Interviewer: What is the target?

Designer: A Tremellomycetes protein, the IMS import disulfide relay-system CHCH-CHCH-like Cx9C domain-containing protein, possibly just one domain of it. The site is mostly helical, with some loop residues. Every complex here is a computed model, and every binding outcome is a prediction drawn from those models.

Interviewer: The target sequence is: MDLSYNVVAANCATQMAKYQECVLKNQAGDWNQICRPEGRALAACADAAVPHLAELKASCAEQIATYRQCLEKHSSQPDEVISKNCGGLMKTLWECTEKTVADIEKREAGEKKLI

The starting binder, a 126-residue nanobody, is: EVQLVESGGGVVQPGGSLRLSCAASGFSVSDYGMYWYRQAAGIERELIASIKSDGSIKYVDSVKGRFTISRDNSENTMYLQMNSLRAEDTGLYYCARDSHKNPFLGLLLDDFFDYWGQGTLVTVSS

How do they meet?

Designer: Mainly through the binder's CDR3 loop. Numbering sequentially along each chain, its F104, L105, L107, L108, L109, F112 and F113 lie against the target, while Y32 in CDR1 hydrogen-bonds to target D79.

Interviewer: Would you expect L108D to loosen this binder's hold?

Designer: Yes, the predicted hold loosens greatly. Binder L108 rests against target I64 and L93, and with aspartate the model finds no reliable placement. Burying a charge among those hydrocarbon side chains is probably costly. The starting design remains the current lead.

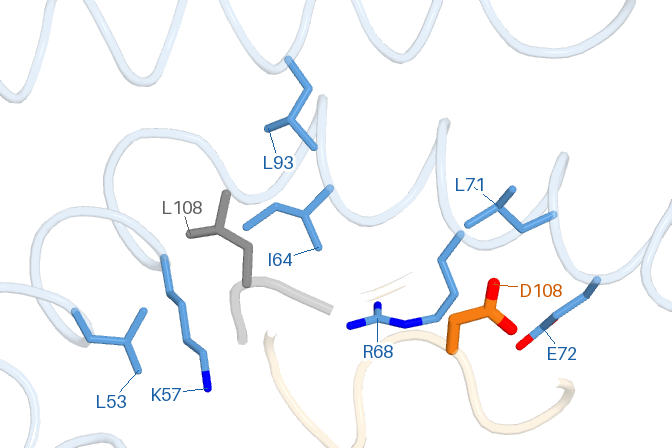
L108D is overlaid on the earlier pose near target I64 and L93, with the old side chain gray, the new one orange and target residues blue. Only one of the repeated predictions is pictured each time, with dashes for its possible hydrogen bonds; the text follows the consensus of the predictions, so the two can differ.

Interviewer: Is K101N expected to enhance or reduce affinity?

Designer: It is expected to reduce it, so lysine stays. Binder K101, in CDR3, only grazes target D79, yet the candidate's binding position becomes uncertain. Losing an attraction between opposite charges may be the reason.

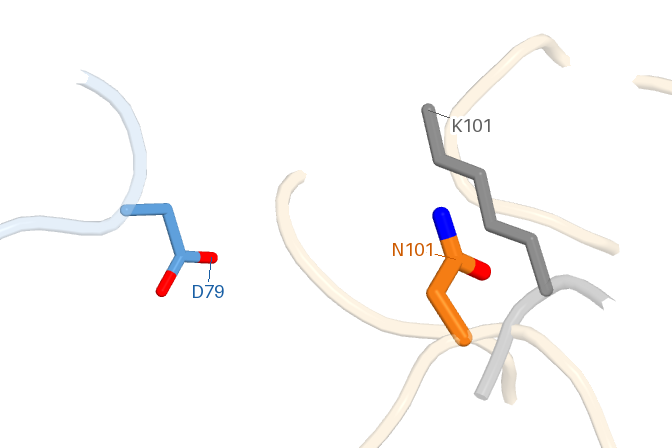
K101N is shown with target D79.

Interviewer: Does the F104Y/L108H candidate lose affinity?

Designer: Yes, a large loss is predicted, and it is dropped. Binder F104 touches target L3, L56, W94 and T97, and L108 touches I64 and L93. Both mutations add polarity to largely oily surroundings, and no convincing complex forms. Their effects can't be separated.

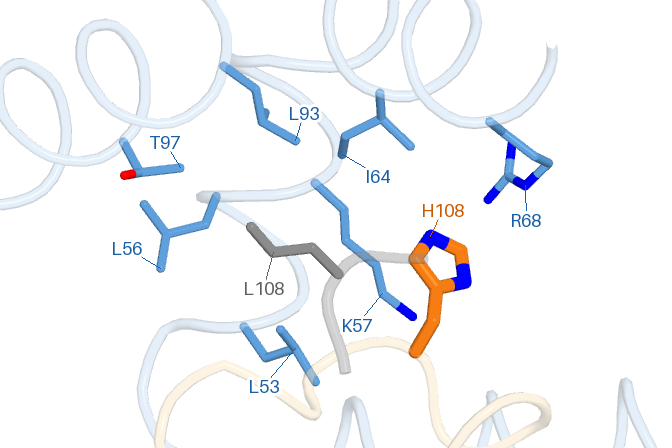
L108H is overlaid on the earlier pose among target L56, I64, L93 and T97.

Interviewer: True or false: F113K would boost affinity.

Designer: True, predicted affinity goes up. The binder's phenylalanine lies against target Y5 and Q20, whereas lysine reaches Y19, V23 and W31. Its long, flexible hydrocarbon stem may suit that patch. Binder P103 also gains contact with target Y5, and L107 with V8. This becomes the current lead.

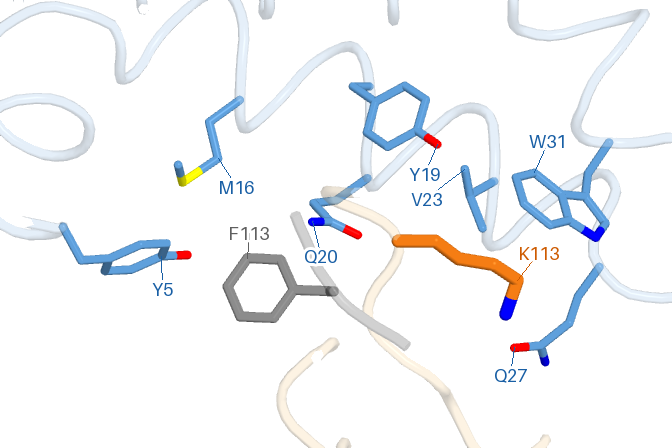
F113K is shown with target Y5, Y19, Q20, V23 and W31.

Interviewer: Would you expect G26A to loosen the hold?

Designer: No, the modelled hold is about the same. Binder G26, in CDR1, skims target P78 and D79. Alanine makes a backbone-to-backbone hydrogen bond with D79, but this brings no clear benefit, so glycine stays.

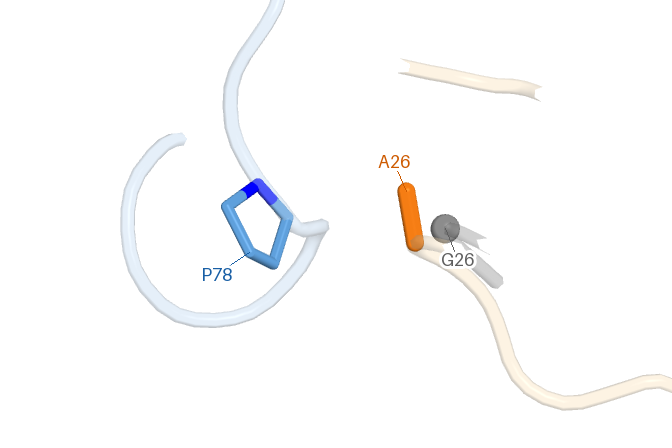
G26A is shown beside target P78.

Interviewer: Is F104H expected to enhance or reduce affinity?

Designer: A reduction is expected, so it isn't kept. In the current lead, F104 meets target L56 and W94; histidine meets L3 instead, and binder L108 loses target L93. It seems to give up hydrophobic packing without enough in return.

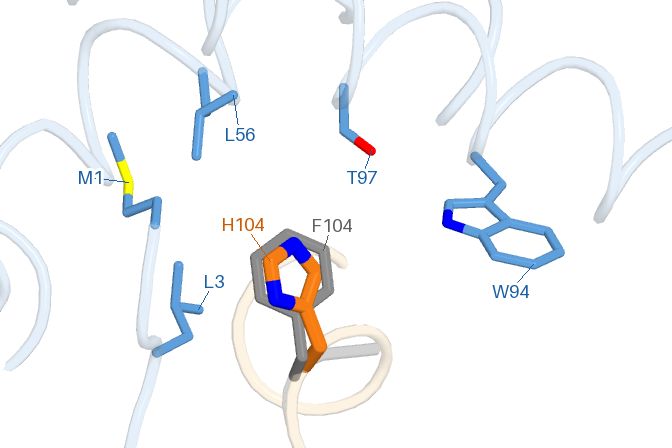
F104H is shown with target L3, L56 and W94.

Interviewer: Does the L107V/L109E candidate lose affinity?

Designer: Yes, predicted affinity falls steeply, and the current lead stands. Binder L107 contacts target V8 and L53, while L109 lies against Y67 and R68, its backbone hydrogen-bonding to R68. The candidate has no dependable pose. Charge at 109 could disrupt that packing, though this pair doesn't isolate it.

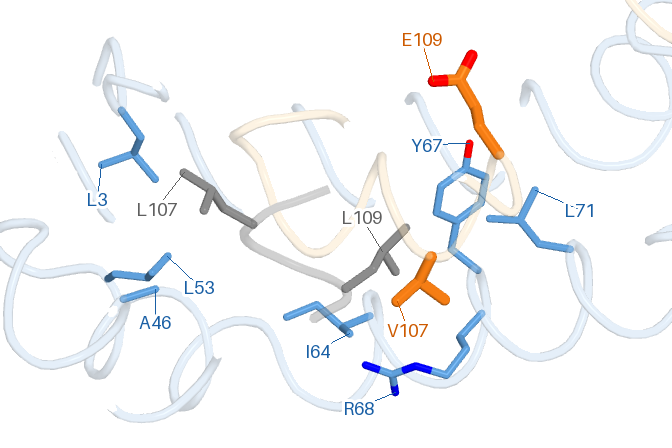
L107V/L109E is overlaid on the earlier pose near target L53, Y67 and R68.

Interviewer: True or false: F112L would boost affinity.

Designer: True, computed affinity rises. Binder F112 contacts target Y19, L42 and A43. Leucine keeps L42 and the backbone hydrogen bond to Q20, exchanging the others for Y5 and M16. A smaller, branched hydrophobe apparently fits better. It joins F113K in the current lead.

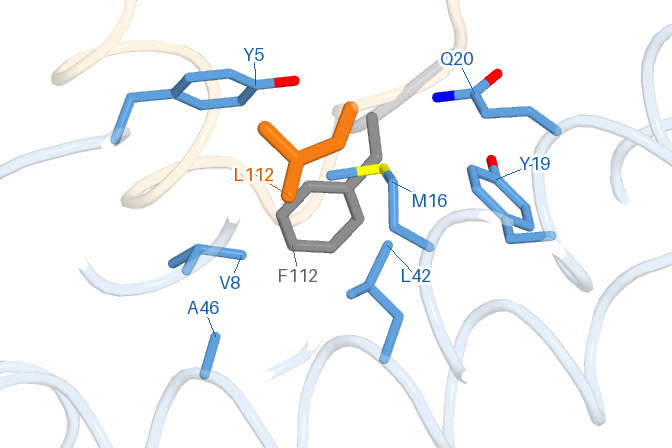
F112L is shown with target Y5, M16, Y19, Q20 and L42.

Interviewer: Would you expect L107V/D114R to loosen the hold?

Designer: No, the predicted hold tightens, and both mutations carry forward. Binder V107 loses target S4 but retains Y5, V8 and L53. In CDR3, R114 preserves aspartate's contacts with target Q20, and the longer residue adds a hydrogen bond to Y5. Neither earns sole credit, but valine's acceptability here points suspicion at L109E in the earlier pair.

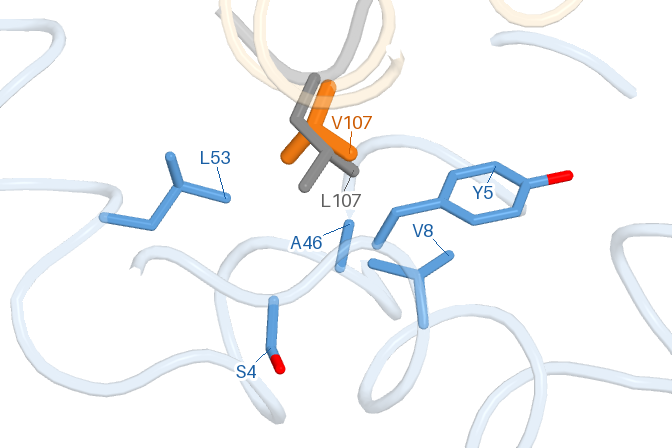
L107V is shown with target S4, Y5, V8 and L53.

Interviewer: Is Y32F/Y115R expected to enhance or reduce affinity?

Designer: It is expected to reduce it sharply, so neither stays. Without its hydroxyl, binder residue 32 still touches target D79 but loses the hydrogen bond. Residue 115, ending CDR3, goes from brushing target Q27 to brushing S75. Framework contacts also vanish, including binder R45's salt bridge to target E21 and Y94's packing against L24. Either mutation could contribute.

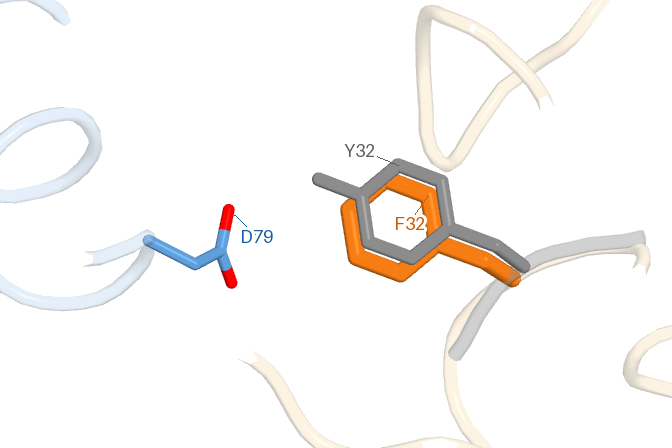
Y32F is shown with target D79.

Interviewer: Does the Y32H/L112G candidate lose affinity?

Designer: Yes, the predicted loss is large, and it is discarded. The model can't place it reliably. Histidine may not reach target D79 as binder Y32 does, and glycine removes the side chain that meets target Y5, M16 and L42 while making the loop more flexible. The blame can't be divided.

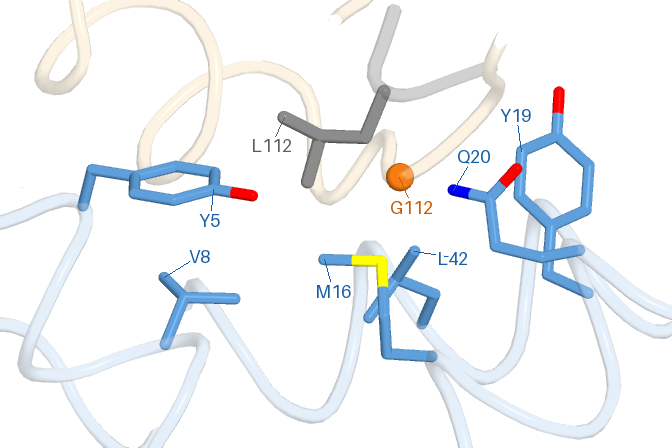
L112G is overlaid on the earlier pose near target Y5, M16 and L42.

Interviewer: True or false: L112T would boost affinity.

Designer: False; predicted affinity goes down. Threonine keeps the backbone hydrogen bond to target Q20 but loses Y5, M16 and L42. It is probably too short and polar to fill that space, so leucine stays.

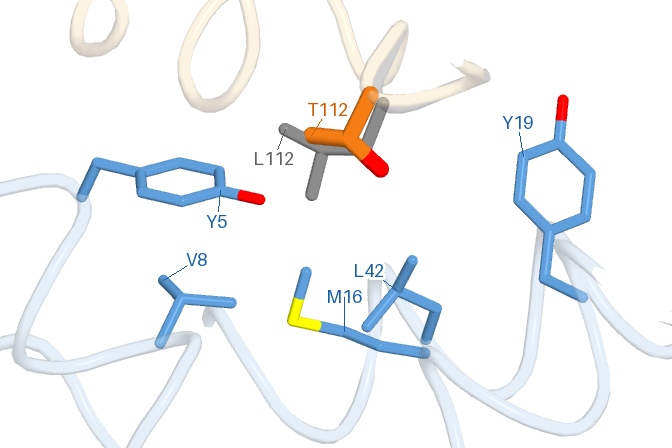
L112T is shown with target Y5, M16 and L42.

Interviewer: Would you expect P103S to loosen the hold?

Designer: Yes, the modelled hold loosens, and proline stays. Both residues touch target Y5, so that contact doesn't explain it. Proline may brace CDR3. Elsewhere, binder E1 and W116 lose hydrogen bonds to target S76 and Q27, and binder D54 approaches the like-charged target D2.

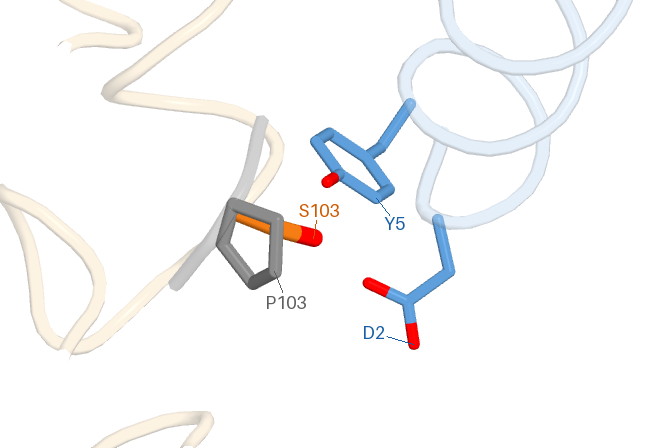
P103S is shown with target D2 and Y5.

Interviewer: Is F27N/F104D expected to enhance or reduce affinity?

Designer: It is expected to enhance it, and becomes the current lead. Binder F104 contacts target M1, L56 and W94. Aspartate instead hydrogen-bonds to the backbone of target L3, S4 and Y5 and to S4's side chain, despite nearby D2. Aspartate often caps the start of a helix, which could repay the lost packing. In CDR1, residue 27 goes from grazing target D79 to grazing P78, D79 and E80. Position 104 offers the likelier explanation, but it isn't isolated.

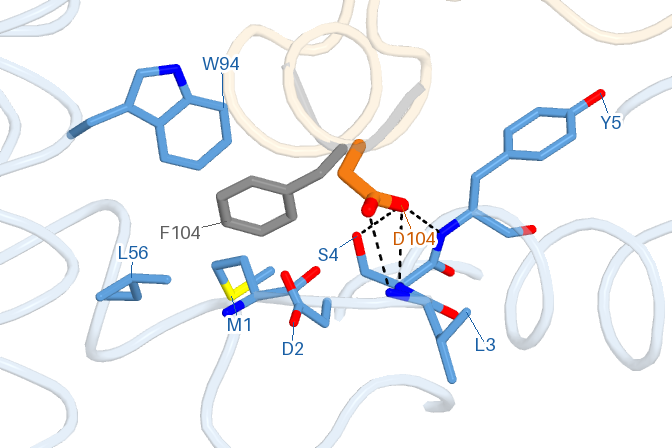
F104D is shown with target D2, L3, S4, Y5, L56 and W94.

Interviewer: Does the D104L/R114I candidate lose affinity?

Designer: Yes, predicted affinity drops heavily, and it isn't kept. Binder L104 meets target L3, W94 and T97 but lacks aspartate's hydrogen bonds. I114 touches target M16, giving up arginine's bonds to Y5 and Q20. The binder shifts, and its Y32 leaves target D79. The new packing apparently can't replace those polar anchors.

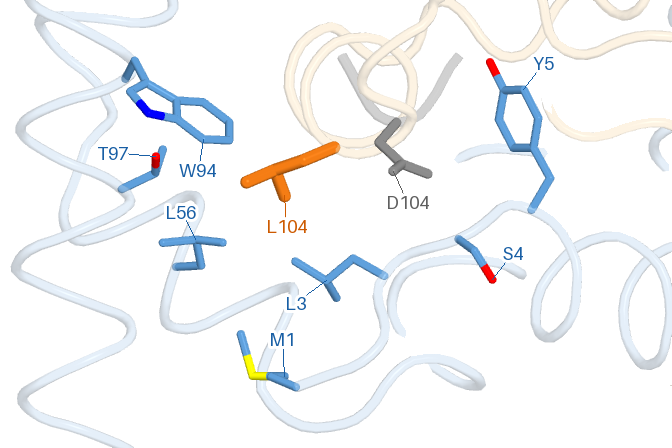
D104L is shown with target L3, S4, Y5, W94 and T97.

Interviewer: Which design comes out best overall?

Designer: The one carrying F27N/F104D/L107V/F112L/F113K/D114R. It is predicted to bind far better than the start, with a confidently modelled interface. Its sequence is: EVQLVESGGGVVQPGGSLRLSCAASGNSVSDYGMYWYRQAAGIERELIASIKSDGSIKYVDSVKGRFTISRDNSENTMYLQMNSLRAEDTGLYYCARDSHKNPDLGVLLDDLKRYWGQGTLVTVSS

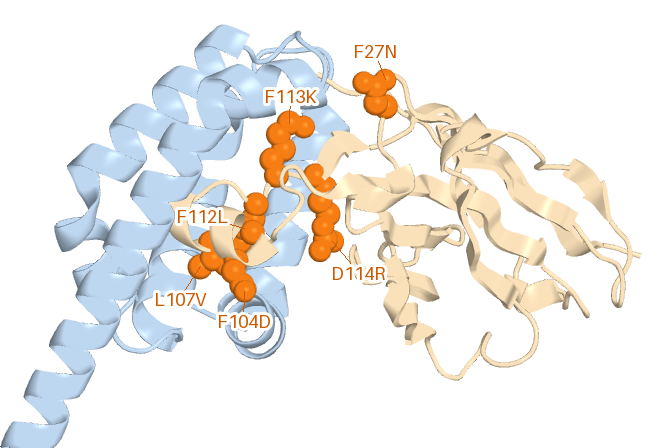
The final complex shows the target in pale blue and the binder in pale orange, with side chains that differ from the start as orange spheres.

Interviewer: What does this target want from a binder?

Designer: The predictions favor a hydrophobic CDR3 core with well-placed polar anchors. Binder L105, V107, L108 and L109 supply aliphatic packing against the target's helices. Position 112 prefers leucine to phenylalanine or threonine, 113 suits a long lysine beside target Y19, V23 and W31, and 103 prefers proline to serine.

The favored anchors are binder Y32 and K101 at target D79, D104 at the target's N-terminal backbone, and R114 at target Y5 and Q20, though the evidence for 32, 104 and 114 comes from paired mutations. The predictions argue against stripping those anchors, shrinking 112 below leucine, or putting an acidic side chain at 108 and probably 109.